The binding site on this Bacillaceae transposase poses a problem of mixed chemistry. Its helices display a tryptophan, a tyrosine and several aliphatic side chains among amides and charges. A binder has to cover the greasy parts while giving the polar groups partners as good as the water they lose.

Target sequence: MPYHKNKMAAFEAAQNGMRKVTDVYVNLQAMKHDPEFGREVKRFWEEINEAYQQVENADEVASEHQREQLSEFRETLKQYVSELNEYNDLR

Our starting point is an 82-residue minibinder: SRARELAEKLQSMPPDEAYDALKEIYENIDDYDKEELPFAILLFRGYFKDAVESGSLSGVSEEEERKILDIASEILEKLRRR

Predicted starting complex, target first:
């Protein structure tokens, strides 16, 4: 049993990554006219990249139930990317 | 969008050609729009992972998949530092 891949810790890291991305996404929705929008967009895709890595790490050791939740996390990340890309194209 | 167009172009390639294209992007990163490129790479990552998991992109080994996802992540890390 690989100790360094404790599935509870890995899943919690993925949950934390998703929370961070969601916080940045929500903040971006509130600051669409803010001059700092571009900097926050950069933080957004950085957090998305980190969250993807955390989800993949968790998926390596996940239970069947956790894998279903991780699949939902990946779908959420894809939706955030698609929606922000469309918004960024419009502004 | 230009990001979506690049992502779709990468997805249309065989995996080995997509890897070579991503490697060229990495090596020539200053030739790409720094605001569009992160979205192109992230969109491609989603499309590619979906295609592998659905089986619509057959013959991709775990090693080949890892190489493509790794180079995509390396491009984003390189952009982060700029």

The binder's helix 3 lays Pro38, Phe39, Leu42 and Leu43 along the target's hydrophobic patch, and its helix 4 adds Leu76, Leu79 and Arg80 against target Trp45. All structures and changes in binding here are computed, not measured. Each round mutates the working design, the best binder so far.

## Round 1: positions 35, 45 and 49

Is predicted binding stronger or weaker with E35T+R45H+K49R?

Prediction: Much weaker, with no reliable pose. Binder Arg45 originally rests on target Tyr52, while loop residue Glu35 only grazes the target and Lys49 has no steady partner. Histidine may lack the reach to cover that ring, though any of the mutations could be responsible.

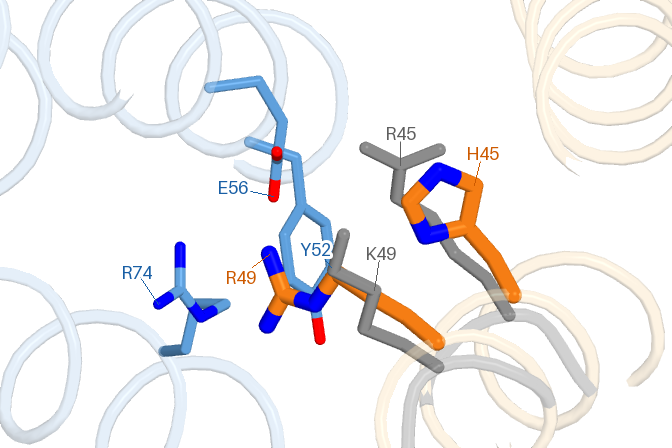
R45H and K49R overlaid on the earlier pose near target Tyr52, Glu56 and Arg74, with old side chains gray, new ones orange and target residues blue. Each close-up shows one of several predicted models, with close polar atoms joined by dashes; the discussion ignores those that don't recur across predictions.

## Round 2: positions 1 and 80

Is S1L+R80Q tolerated without loss of predicted affinity?

Prediction: No, affinity is lost. Binder Ser1 hydrogen-bonds to target Asn85 and Asp89, but leucine has no hydroxyl and finds no lasting contact. Binder Arg80 lies against target Trp45 and Glu46, with a backbone hydrogen bond to Lys42, whereas Gln80 meets target Ser82 in a different pose. Losing the serine's bonds may help unseat the binder.

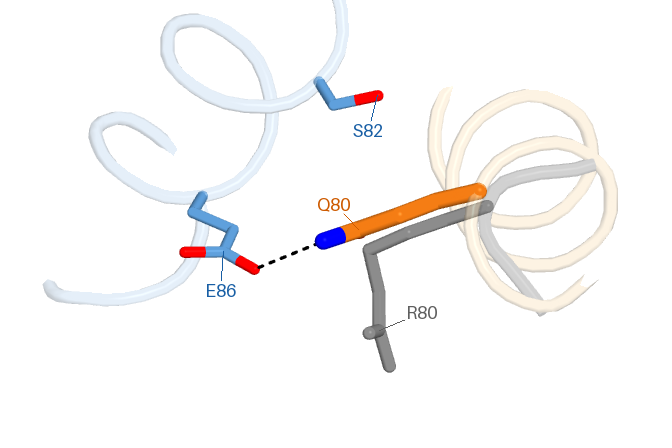
R80Q near target Ser82 and Glu86, with the old binder overlaid on the new pose.

## Round 3: positions 39, 79 and 80

How would F39Y+L79P+R80M change modelled engagement with the target?

Prediction: It weakens engagement greatly, leaving the pose uncertain. Binder Phe39 packs against target Val41, Leu84 and Asn85, where tyrosine would add a hydroxyl needing a partner. Binder Leu79 and Arg80 both cover target Trp45, and proline could distort the end of their helix.

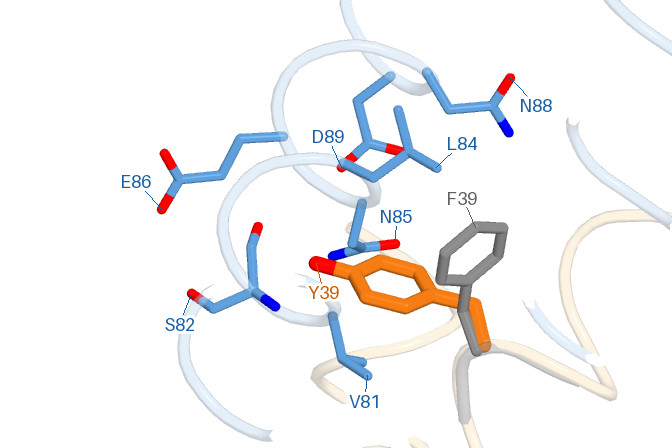
F39Y overlaid on the earlier pose near target Leu84, Asn85 and Asn88.

## Round 4: positions 45, 46 and 50

True or false: relative to the working design, R45F+G46Q+D50S is expected to favor binding.

Prediction: False; it strongly disfavors binding, and no dependable pose emerges. Serine cannot keep binder Asp50's salt bridge to target Lys78. Binder Gly46 skims target Tyr52 and Lys78, so glutamine there may crowd the interface just as phenylalanine replaces Arg45 against the same tyrosine.

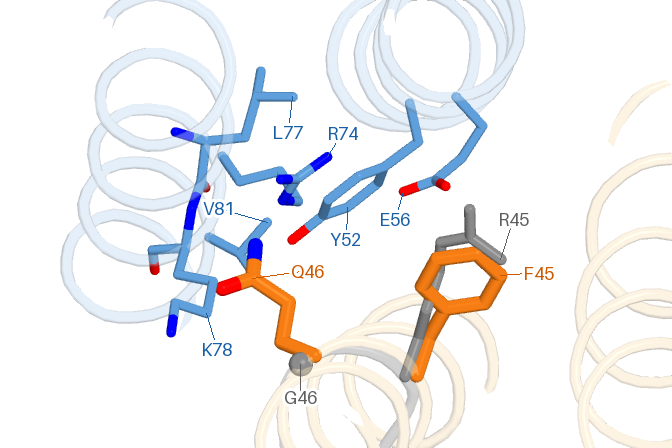
G46Q and R45F overlaid on the earlier pose near target Tyr52, Lys78 and Val81.

## Round 5: positions 35, 39 and 58

Does the E35I+F39L+S58P variant lose predicted affinity?

Prediction: Yes, a great deal, and its placement is unclear. Binder Glu35 only brushes target Asn88, and Ser58 sits in a loop with no steady target contact. Leucine may fit target Val41 and Leu84 less well than Phe39 does, or proline may disturb the loop. The contacts don't settle it.

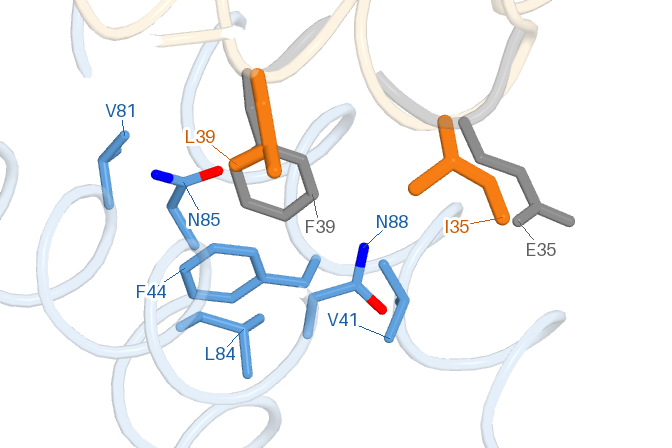
F39L and E35I overlaid on the earlier pose near target Val41, Leu84 and Asn88.

## Round 6: positions 45, 49 and 82

Stronger or weaker: which describes the expected binding of R45Q+K49L+R82G?

Prediction: Far weaker. The binder shifts pose, and position 45 leaves target Tyr52 to graze Asn85 and Asn88. Binder Leu49 just reaches target Leu90, while the terminal Gly82 loses arginine's faint touch on target Lys42. Such glancing contacts probably cannot replace the packing on Tyr52.

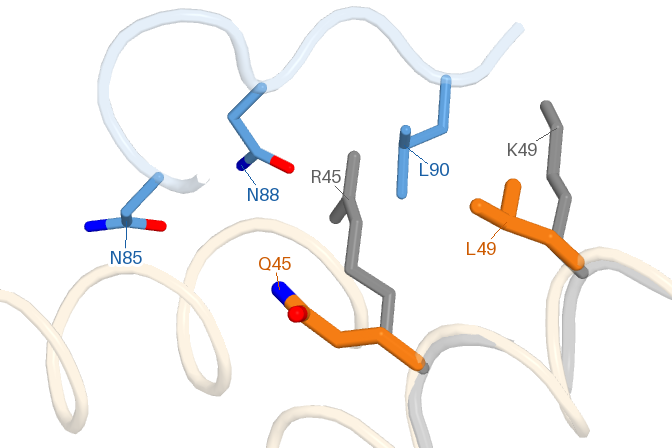
R45Q and K49L near target Asn85, Asn88 and Leu90, with the old binder overlaid on the new pose.

## Round 7: positions 42, 50 and 73

Can the binder take L42Y+D50K+S73H without losing predicted affinity?

Prediction: No, affinity falls sharply, and no pose is convincing. Binder Leu42 nestles among target Trp45, Ile48, Tyr52 and Val81, a space that may not suit tyrosine. D50K puts a positive charge opposite target Lys78, the former salt-bridge partner. Histidine also adds bulk where binder Ser73 skims target Asn49 and Gln53.

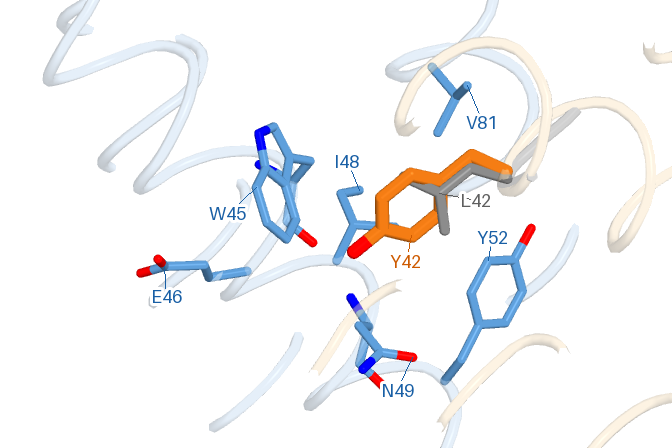
L42Y overlaid on the earlier pose among target Trp45, Ile48, Tyr52 and Val81.

## Round 8: positions 42 and 76

What would L42V+L76F do to modelled engagement?

Prediction: It weakens engagement severely, with no trustworthy pose. Valine shortens the binder's reach into the hydrophobic cluster, while phenylalanine enlarges Leu76, which lies on target Trp45 and Asn49. Both remain greasy, which suggests that shape matters here as well as hydrophobicity.

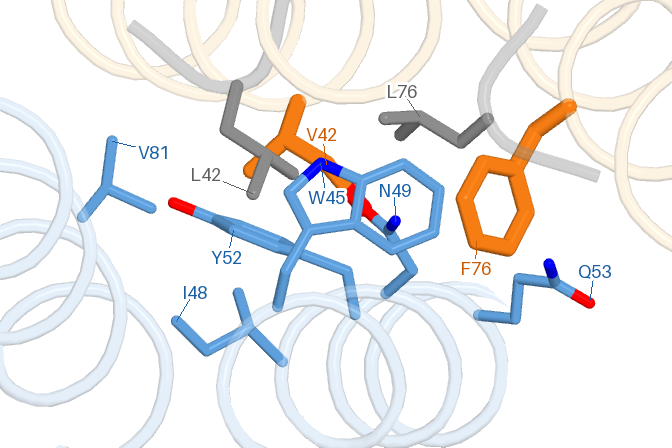
L42V and L76F near target Trp45, Ile48, Asn49 and Tyr52.

## Round 9: positions 42 and 80

True or false: L42M+R80F is expected to favor binding over the working design.

Prediction: False; binding is heavily disfavored and the pose is in doubt. Methionine is close to leucine in size but unbranched and more flexible, so it may fill the space between target Trp45 and Val81 less snugly. Phenylalanine also replaces binder Arg80 with a nonpolar ring beside the target's acidic Glu46.

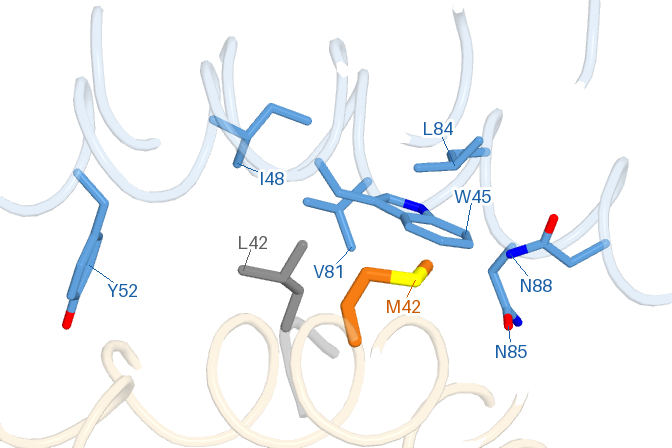
L42M near target Trp45, Ile48, Tyr52 and Val81.

## Round 10: positions 4, 43 and 53

Does R4E+L43Y+E53Q cost the binder predicted affinity?

Prediction: Yes, the loss is large, and no clear pose remains. R4E reverses the charge that pairs with target Glu86. Tyrosine may be awkward where binder Leu43 meets target Val81 and Ser82. Binder Glu53 makes only a passing contact with target Arg74, so it seems a less likely cause.

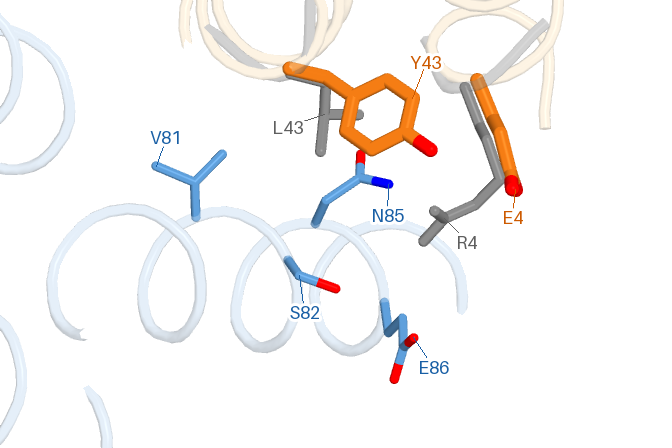
L43Y and R4E overlaid on the earlier pose near target Val81, Ser82 and Glu86.

## Round 11: positions 50 and 79

Should we expect stronger or weaker binding from D50E+L79V?

Prediction: Much weaker, without a reliable pose. Binder Asp50 pairs with target Lys78 but also sits near target Glu75, so lengthening the acid might upset that balance. Valine offers less reach toward target Trp45 than binder Leu79 and is less comfortable in a helix.

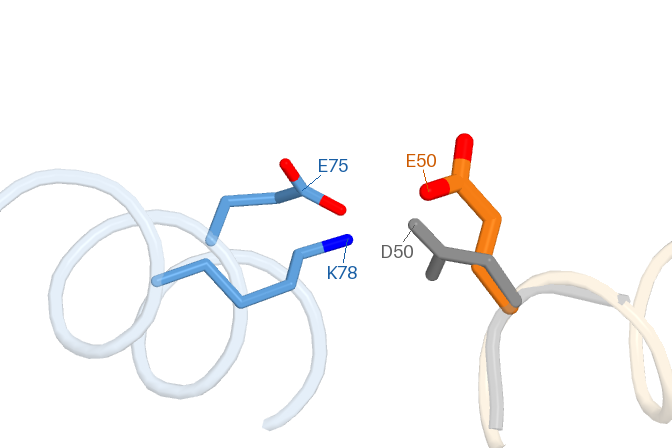
D50E overlaid on the earlier pose beside target Glu75 and Lys78.

## Round 12: positions 42, 45 and 53

Is predicted affinity able to withstand L42Y+R45Y+E53Q?

Prediction: No, it drops steeply, and the docking is uncertain. Binder Leu42 and Arg45 both touch target Tyr52, and rigid rings at both positions may crowd it. L42Y and E53Q have each appeared in another losing combination, but neither is tested alone.

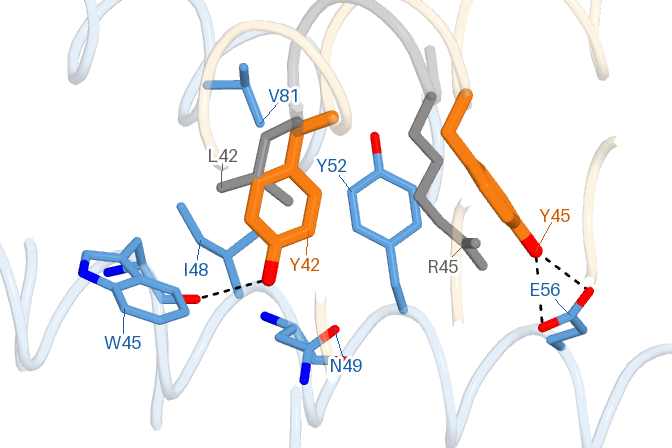
L42Y and R45Y near target Trp45, Ile48 and Tyr52.

## Round 13: positions 1 and 43

How does modelled engagement respond to S1Y+L43I?

Prediction: It weakens greatly, and no credible pose is found. Tyrosine keeps a hydroxyl but holds it much farther out than binder Ser1, perhaps overshooting target Asn85 and Asp89. Isoleucine moves the branch of binder Leu43 toward the backbone, which could spoil its fit on target Val81.

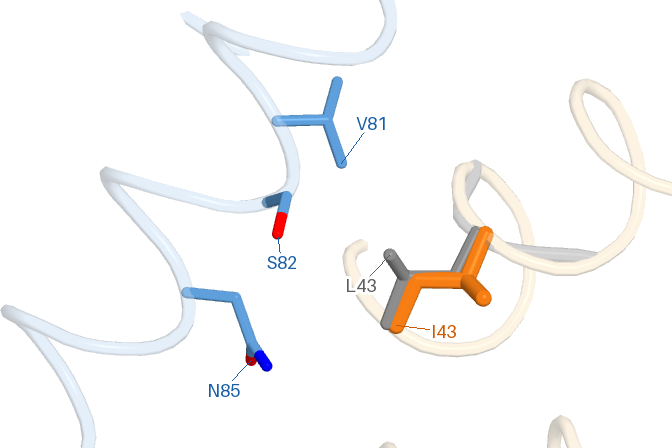
L43I overlaid on the earlier pose near target Val81, Ser82 and Asn85.

## Round 14: positions 36 and 39

True or false: compared with the working design, E36K+F39I is expected to favor binding.

Prediction: True. Binder Glu36 sits close to target Asp89, acid against acid. Lysine removes that pairing and only grazes target Asn88, so relief of repulsion is a likelier benefit than a new bond. Binder Ile39 keeps target Leu84 and Asn85, trading Val41 for Asn88.

Elsewhere, binder Leu43 gains packing on target Asn85 and binder Ser73 on target Gln53, while binder Arg4 loses its salt bridge to target Glu86. We can't divide the credit between the mutations, and both enter the working design.

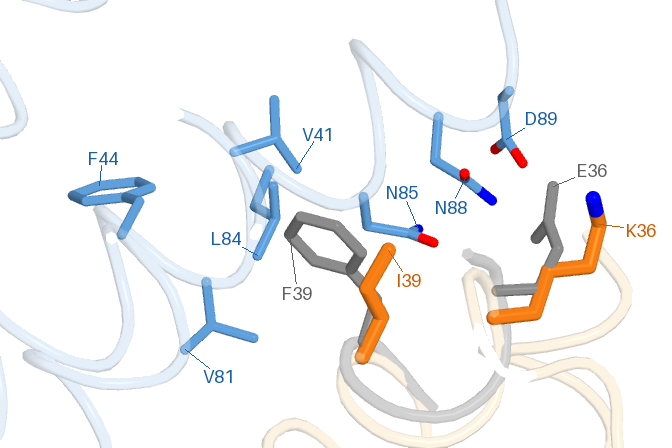
F39I and E36K near target Leu84, Asn85, Asn88 and Asp89.

## Round 15: positions 35, 77 and 80

Does the E35S+E77Y+R80Q variant give up predicted affinity?

Prediction: No, it gains affinity. Binder Glu77 hardly reaches target Asn49, whereas Tyr77 hydrogen-bonds to target Glu50 and packs on Gln53. Nearby, binder Ser73 gains hydrogen bonds to target Asn49 and Gln53. This polar network plausibly outweighs the loss of a salt bridge that binder Arg45 makes to target Glu56 in the previous design.

Binder Ser35 grazes target Asn88 as before, and Gln80 stays on target Glu46 but loses the backbone bond to Lys42. R80Q also appears in round 2's weaker variant, so its effect may depend on its company. All three mutations carry forward.

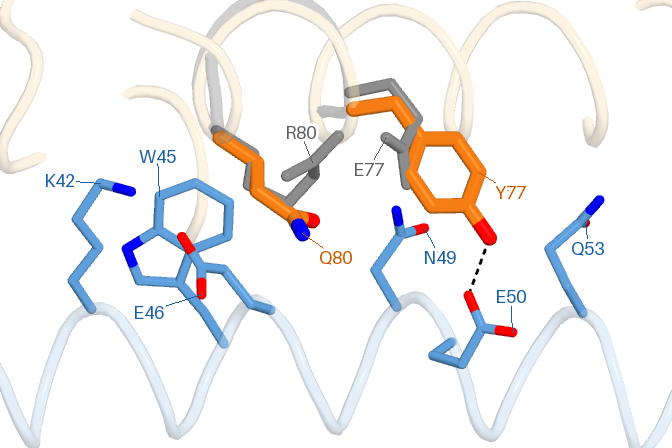
R80Q and E77Y near target Lys42, Glu46, Glu50 and Gln53.

## Round 16: positions 73 and 77

Is computed binding stronger or weaker after S73Q+Y77M?

Prediction: Far weaker. Binder Gln73 keeps a hydrogen bond to target Asn49 but loses serine's backbone bond to it and the contacts with Gln53. Met77, lacking tyrosine's ring and hydroxyl, lets go of target Glu50 and Gln53.

Binder Arg45 regains its bridge to target Glu56, but binder Arg66 loses one to target Glu60, and binder Lys49 parts from target Arg74. The result supports the importance of the polar network, without separating the two positions.

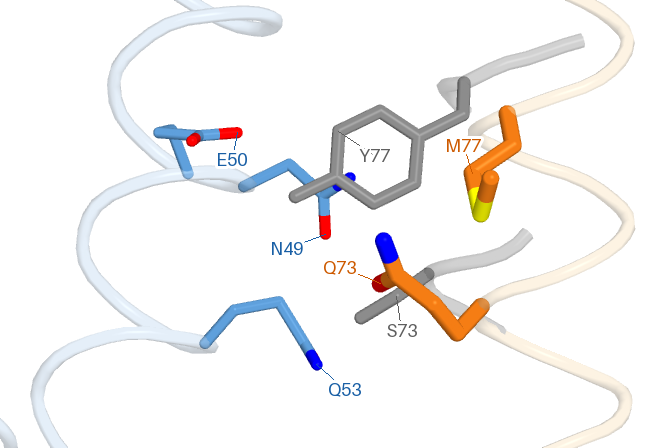
S73Q and Y77M near target Asn49, Glu50 and Gln53.

## What this target wants

The best design overall comes from round 15 and carries E35S+E36K+F39I+E77Y+R80Q. It is predicted to bind far better than the start, with a confidently modelled interface.

Final sequence: SRARELAEKLQSMPPDEAYDALKEIYENIDDYDKSKLPIAILLFRGYFKDAVESGSLSGVSEEEERKILDIASEILYKLQRR

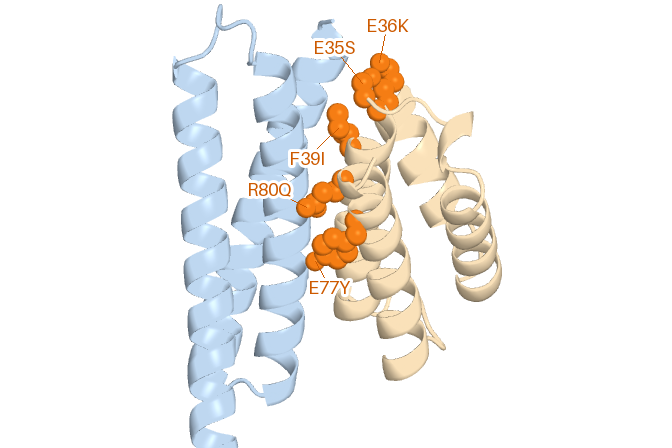
The final complex, with the target pale blue, the binder pale orange and side chains that differ from the start as orange spheres.

The predictions favor a closely fitted aliphatic center. Binder Leu42 sits among target Trp45, Ile48, Tyr52 and Val81, with Pro38, Leu76 and Leu79 also covering the tryptophan. Binder Ile39 and Leu43 extend the packing to target Leu84 and Asn85, and the long Arg45 side chain lies on target Tyr52.

Around that center, they favor polar groups with the right reach: binder Ser1 for target Asn85 and Asp89, a small serine at 73 for Asn49 and Gln53, and tyrosine at 77 for Glu50 and Gln53. Salt bridges link binder Lys49, Asp50 and Arg66 to target Glu56, Lys78 and Glu60, respectively.

Since every mutation is tested in combination, the cautions are inferences. The predictions favor avoiding an acid at binder position 36, reshaped leucines at 42, 43, 76 and 79, larger residues at 1 and 73, and replacements for Arg45 or Asp50.